# Nanobody replacements against a Nostoc lectin domain

The target is a bulb-type lectin domain-containing protein from Nostoc.

Target sequence: MLYTGEYLFAATNQYLISPNGVYKAIQQSDGNFVLYADSTPLWASNVLDTSVYYTLMQTDCNLVSYNYSETPVWASNTAGLGSNCRLEVQNNGNLVIYTDSNVPVWATNTNR

Starting nanobody, numbered sequentially along the chain: QVQLVESGGGLVQAGDSLRLSCAASGRTFSFPPMGWFRQAPGKERERVASIPSADGSTDYADSVKGRFTISRDNAKRTLYLQMNTLKPEDTAVYYCAARGPSGKLYWGQGTQVTVSS

None of these binders has been made or assayed; all structures and binding effects are predictions.

## The CDR1 loop

Trial 1. What happens when the binder receives the replacements P32V and P33V?

Prediction: Binding is improved, and this variant becomes the parent sequence. Pro32 only grazes target Tyr7, whereas Val32 rests against target Tyr7 and Leu56. Pro33 meets target Tyr7, Phe9, Tyr53 and Tyr54, of which Val33 keeps only Tyr54. Hydrogen bonds from CDR2 also rearrange. Removing adjacent prolines may let the loop settle differently, though neither replacement is tested alone.

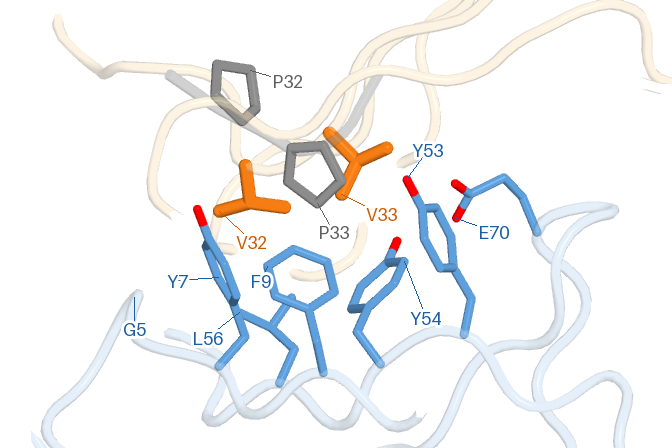
P32V and P33V near target Tyr7, Tyr54 and Leu56, with old side chains gray, new ones orange and target residues blue. Throughout, dashed lines are the polar contacts of just the one model drawn; the description keeps to bonds found in a majority of the models.

## CDR3 and the end of CDR2

Trial 2. How does the binder fare with D59Y and S102T?

Prediction: Binding is greatly reduced, so the parent sequence stays, as it does after any reduction. In the parent, Asp59 lies against target Tyr68, and the Ser102 backbone hydrogen-bonds to target Gln58. The variant cannot be placed reliably, so no new contacts explain the loss.

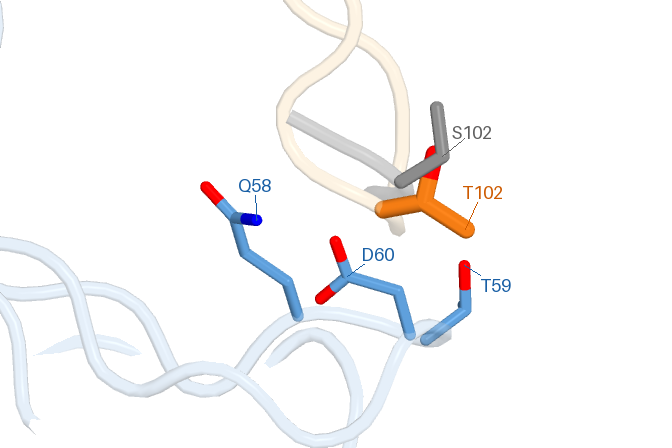
S102T overlaid on the parent's pose, beside target Gln58, Thr59 and Asp60.

Trial 3. What if S102T is paired with L105R?

Prediction: This pair sharply reduces binding. Thr102 touches target Thr59 but lacks serine's backbone bond to target Gln58. Arg105 lies against target Glu70 as leucine does, without forming a salt bridge. Threonine's branched side chain may disturb the loop's backbone, although arginine could share responsibility.

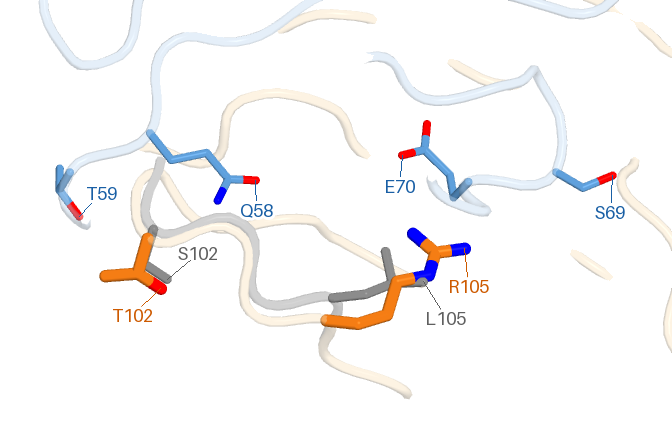
S102T and L105R with target Gln58, Thr59 and Glu70.

## CDR2 and its neighboring loops

Trial 4. What do F29S and P52F do?

Prediction: They improve binding, and both enter the parent sequence. Binder position 29 has no stable target contact before or after. Pro52 reaches only target Phe9, while Phe52 meets the aromatic patch of target Tyr7, Phe9, Tyr53 and Tyr54. Burying a ring among these rings plausibly outweighs the loss of CDR2 hydrogen bonds to target Tyr7 and Tyr53, though F29S may contribute indirectly.

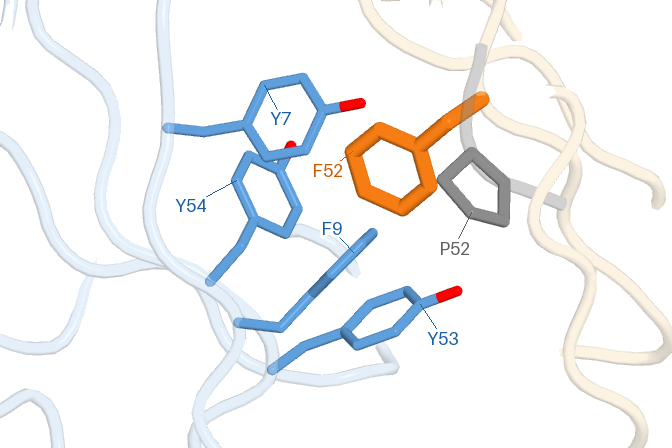
P52F with target Tyr7, Phe9, Tyr53 and Tyr54.

Trial 5. What follows from S57T and G100D?

Prediction: Binding is improved, and both replacements are carried forward. Thr57 contacts target Phe9 just as serine does, and neither Gly100 nor Asp100 holds a lasting target contact. Binder Ser50 now hydrogen-bonds to target Tyr53, while some packing is lost, including that of binder Asp59 against target Tyr68. The contacts do not clearly explain the gain.

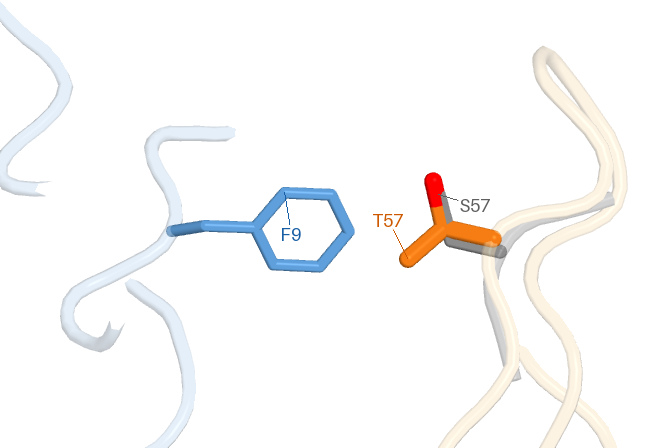
S57T beside target Phe9.

Trial 6. How do F52Y and R99M affect the complex?

Prediction: A large reduction in binding follows. Binder Arg99 hydrogen-bonds to target Tyr54, Tyr66 and the Glu70 backbone, and forms a salt bridge with that glutamate. The variant docks differently, with Met99 against target Pro72, Val73 and Trp74, and Tyr52 leaving the aromatic patch to bond with target Asp49 and Asn67. Methionine cannot reproduce arginine's polar network, which may help explain the move.

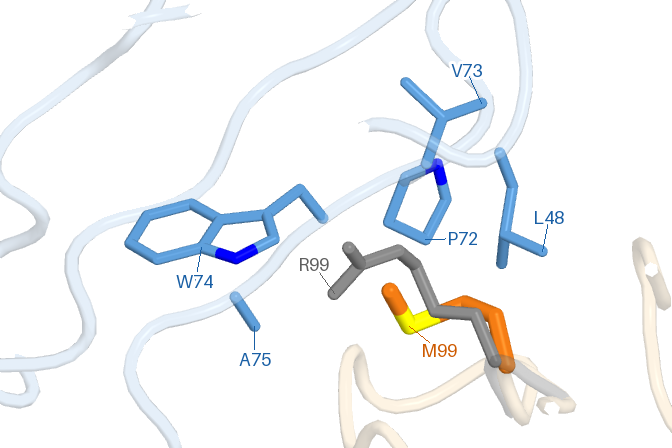
R99M near target Pro72, Val73 and Trp74, with the parent overlaid on the variant's pose.

Trial 7. What is the effect of S50T with D55W?

Prediction: Binding is strongly reduced. Thr50 touches target Tyr53 without serine's hydrogen bond. Binder Asp55 hydrogen-bonds to target Tyr7, whereas Trp55 merely brushes target Gln14. Binder Ala54 and Asp59 gain bonds to these tyrosines, but apparently do not compensate.

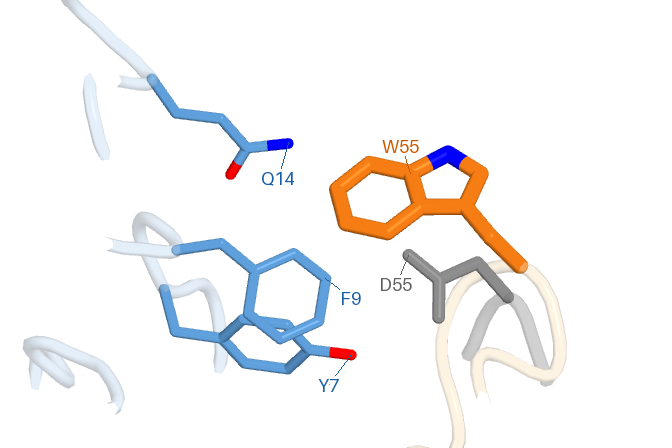
D55W with target Tyr7, Phe9 and Gln14.

Trial 8. What comes of F52Q and A54V?

Prediction: Binding is greatly reduced, and no dependable bound structure emerges. In the parent sequence, Phe52 covers the aromatic patch and Ala54 only skims target Tyr7. Exchanging the ring for polar glutamine is the likelier cause, although valine's effect is not separated.

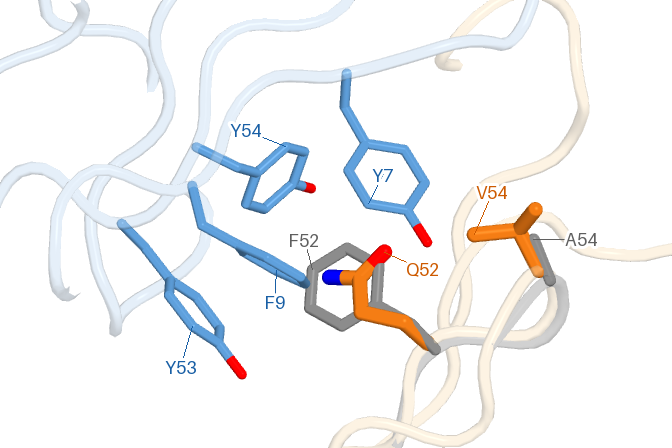
F52Q and A54V overlaid on the parent's pose, with target Tyr7, Phe9, Tyr53 and Tyr54.

Trial 9. How does the binder respond to F52L and S102P?

Prediction: The result is much reduced binding, with no trustworthy pose. Leucine is hydrophobic but lacks the flat face that Phe52 offers the aromatic patch. Proline restricts the backbone and removes its amide hydrogen where Ser102 bonds to target Gln58 and Thr59. Either change could be responsible.

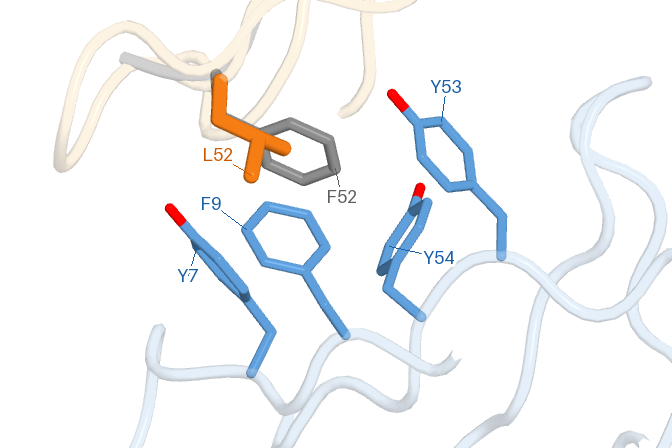
F52L overlaid on the parent's pose, among target Tyr7, Phe9, Tyr53 and Tyr54.

## CDR3 and the residues around target Tyr53

Trial 10. What do R99H and L105F bring about?

Prediction: They reduce binding severely. His99 still hydrogen-bonds to target Tyr54 and Glu70, but lacks arginine's salt bridge and its bond to target Tyr66. Phe105 keeps leucine's contact with target Glu70, while binder Ser102 loses its bond to target Gln58. Shorter and mostly neutral, histidine seems an incomplete substitute for arginine.

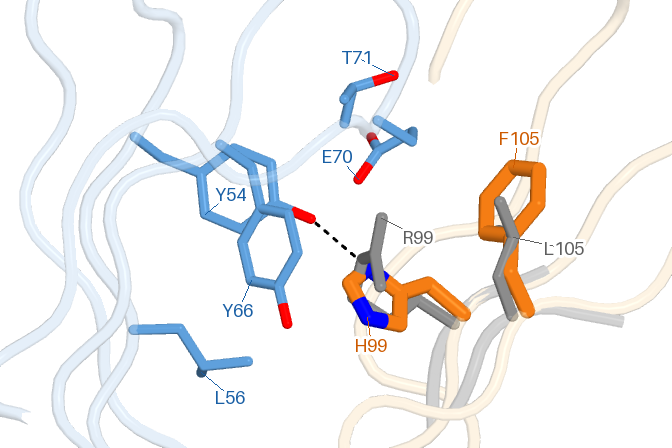
R99H and L105F with target Tyr54, Tyr66 and Glu70.

Trial 11. What happens with S50T and G103R?

Prediction: Binding is greatly reduced. Gly103 scarcely reaches target Gln58 and Tyr66, whereas Arg103 forms a salt bridge with target Asp60. Thr50 keeps the hydrogen bond to target Tyr53 this time, so these contacts do not explain the loss. Binder Ser102 loses its bond to target Gln58, suggesting that glycine may support the loop's shape.

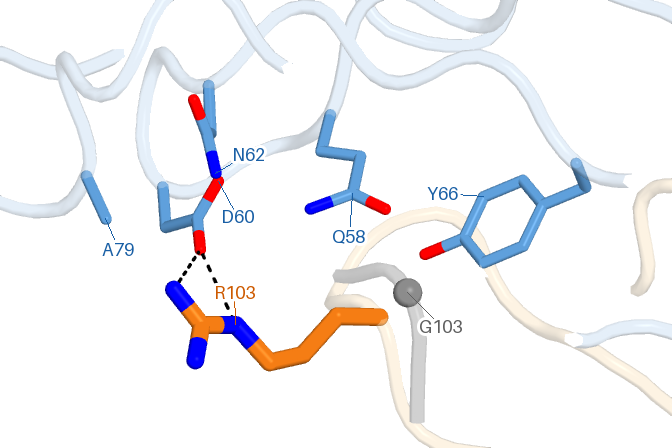
G103R near target Gln58, Asp60 and Tyr66.

Trial 12. Where do D59Q and S102F lead?

Prediction: They lead to far reduced binding. The parent's Asp59 rests against target Tyr53, and its Ser102 backbone bonds to target Gln58 and Thr59. A bulky ring might crowd that close approach, but the variant's placement is too uncertain to tell.

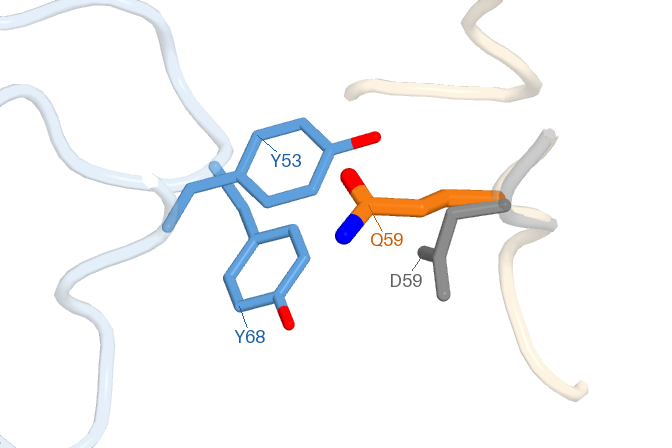
D59Q overlaid on the parent's pose, beside target Tyr53 and Tyr68.

Trial 13. What about D59Y together with G103P?

Prediction: Binding is sharply reduced. Tyr59 keeps the contact with target Tyr53 and adds target Tyr68, Pro103 presses against target Gln58, and binder Arg47 gains a salt bridge to target Glu70. However, binder Ser102 loses its backbone bonds to the target, and Arg99 its bond to target Tyr66. The CDR3 network may matter more than the added contacts.

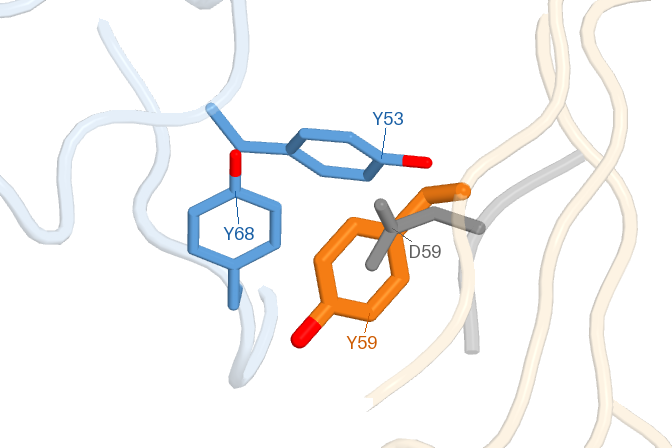
D59Y with target Tyr53 and Tyr68.

Trial 14. What results from V33I and L105P?

Prediction: Binding is reduced. Ile33 adds target Tyr53 to valine's contact with target Tyr54, but Pro105 gives up leucine's contact with target Glu70. Binder Arg99 also loses its bond to target Tyr66. Proline may unsettle CDR3, and isoleucine's own effect remains unknown.

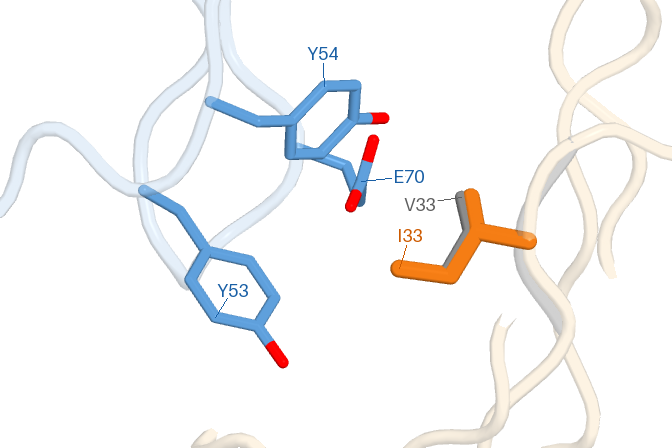
V33I near target Tyr53, Tyr54 and Glu70.

Trial 15. How do T57Y and S102L fare?

Prediction: The pair greatly reduces binding. Tyr57 touches target Phe9, as threonine does. Leu102 keeps the backbone bond to target Gln58 but exchanges the one to target Thr59 for packing against target Thr59 and Asp60. A greasy side chain may be poorly suited to this polar stretch.

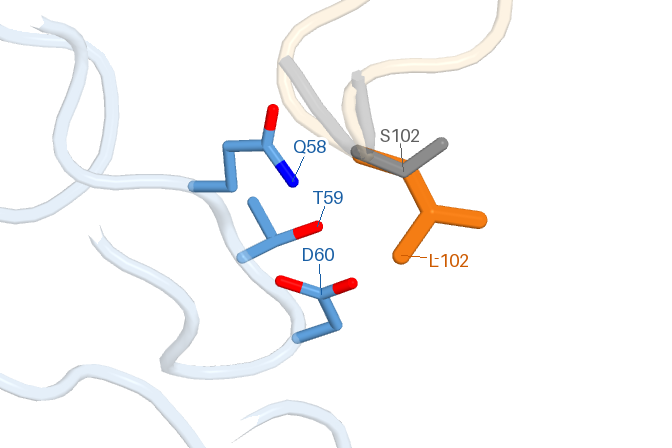
S102L beside target Gln58, Thr59 and Asp60.

## The target's aromatic patch

Trial 16. What happens when V33P and F52P restore two starting residues?

Prediction: Binding is strongly reduced. The pose shifts, with Pro33 spreading across the aromatic patch again and Pro52 reaching only target Phe9. Binder Val32 loses target Tyr7 and Leu56, and Ser50 loses its bond to target Tyr53. In keeping with trial 4, the patch appears better covered by a ring from binder position 52.

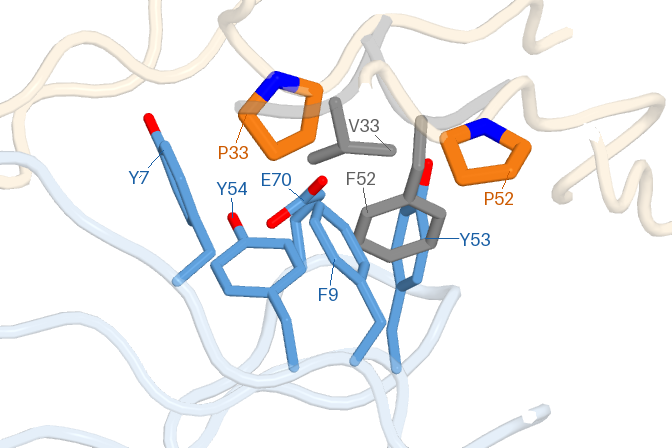
V33P and F52P near target Tyr7, Phe9, Tyr53 and Tyr54, with the parent overlaid on the variant's pose.

Trial 17. What is the effect of S50V and A54F?

Prediction: There is a large reduction in binding. Val50 touches target Tyr53 but has no hydroxyl to hydrogen-bond with it. Phe54 makes fuller contact with target Tyr7 than alanine does, and binder Asp59 gains a bond to target Tyr53. Since threonine also accompanies losses, even with its bond intact, branching at binder position 50 may be unwelcome.

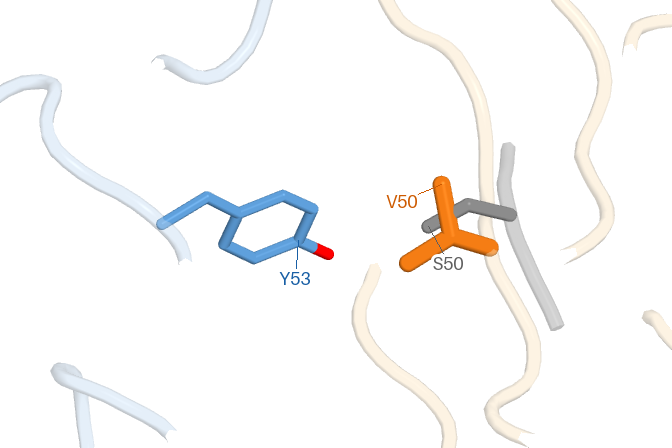
S50V beside target Tyr53.

## The CDR3 turn

Trial 18. What do S102E and G103L do?

Prediction: They greatly reduce binding, leaving no reliable pose. In the parent sequence, small Ser102 and Gly103 lie beside target Gln58. Larger side chains might obstruct this approach, and glutamate might be repelled by target Asp60, but neither idea can be checked against new contacts.

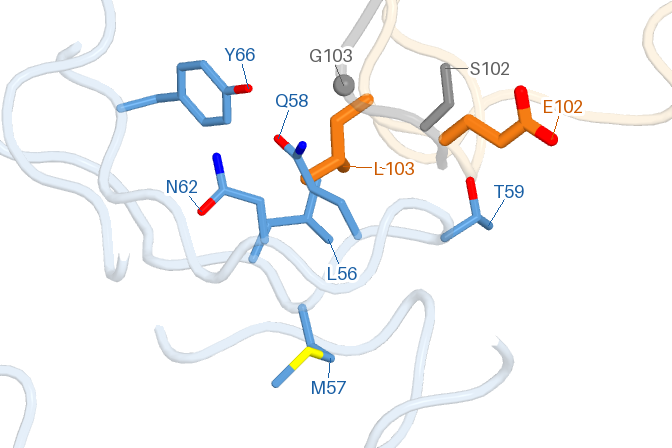
S102E and G103L overlaid on the parent's pose, near target Gln58, Thr59 and Tyr66.

## The whole interface

The best design comes from trial 5 and carries F29S, P32V, P33V, P52F, S57T and G100D. Its predicted binding is greatly improved over the start, and its interface is modelled with confidence.

Final sequence: QVQLVESGGGLVQAGDSLRLSCAASGRTSSFVVMGWFRQAPGKERERVASIFSADGTTDYADSVKGRFTISRDNAKRTLYLQMNTLKPEDTAVYYCAARDPSGKLYWGQGTQVTVSS

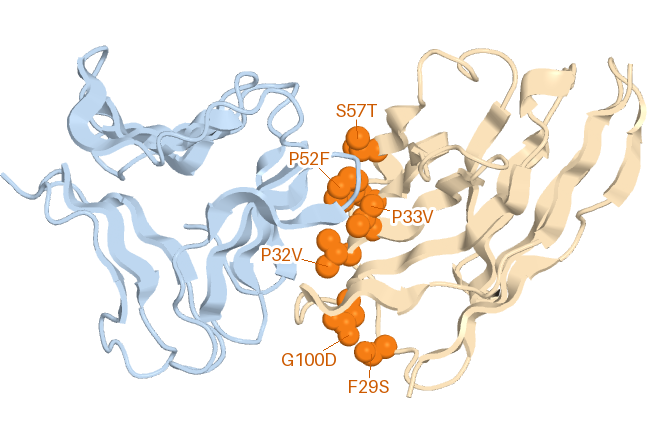
The final complex, with the target pale blue, the binder pale orange and side chains that differ from the start as orange spheres.

Because replacements come in pairs, preferences at single positions are inferences. The predictions favor hydrophobic cover for the target's aromatic patch: phenylalanine at binder position 52, supported by Val32 and Val33. Around it, they favor small polar residues, with binder Ser50 and Asp55 hydrogen-bonding to target Tyr53 and Tyr7.

In CDR3, they favor the long, charged Arg99 for target Tyr54, Tyr66 and Glu70, with binder Leu105 alongside. A compact Pro101, Ser102 and Gly103 turn supplies backbone bonds to target Gln58 and Thr59.

The predictions argue against replacing binder Phe52 or Arg99, branching at position 50, and enlarging positions 102 or 103. They also disfavor extra packing or salt bridges gained at the expense of the CDR3 hydrogen bonds.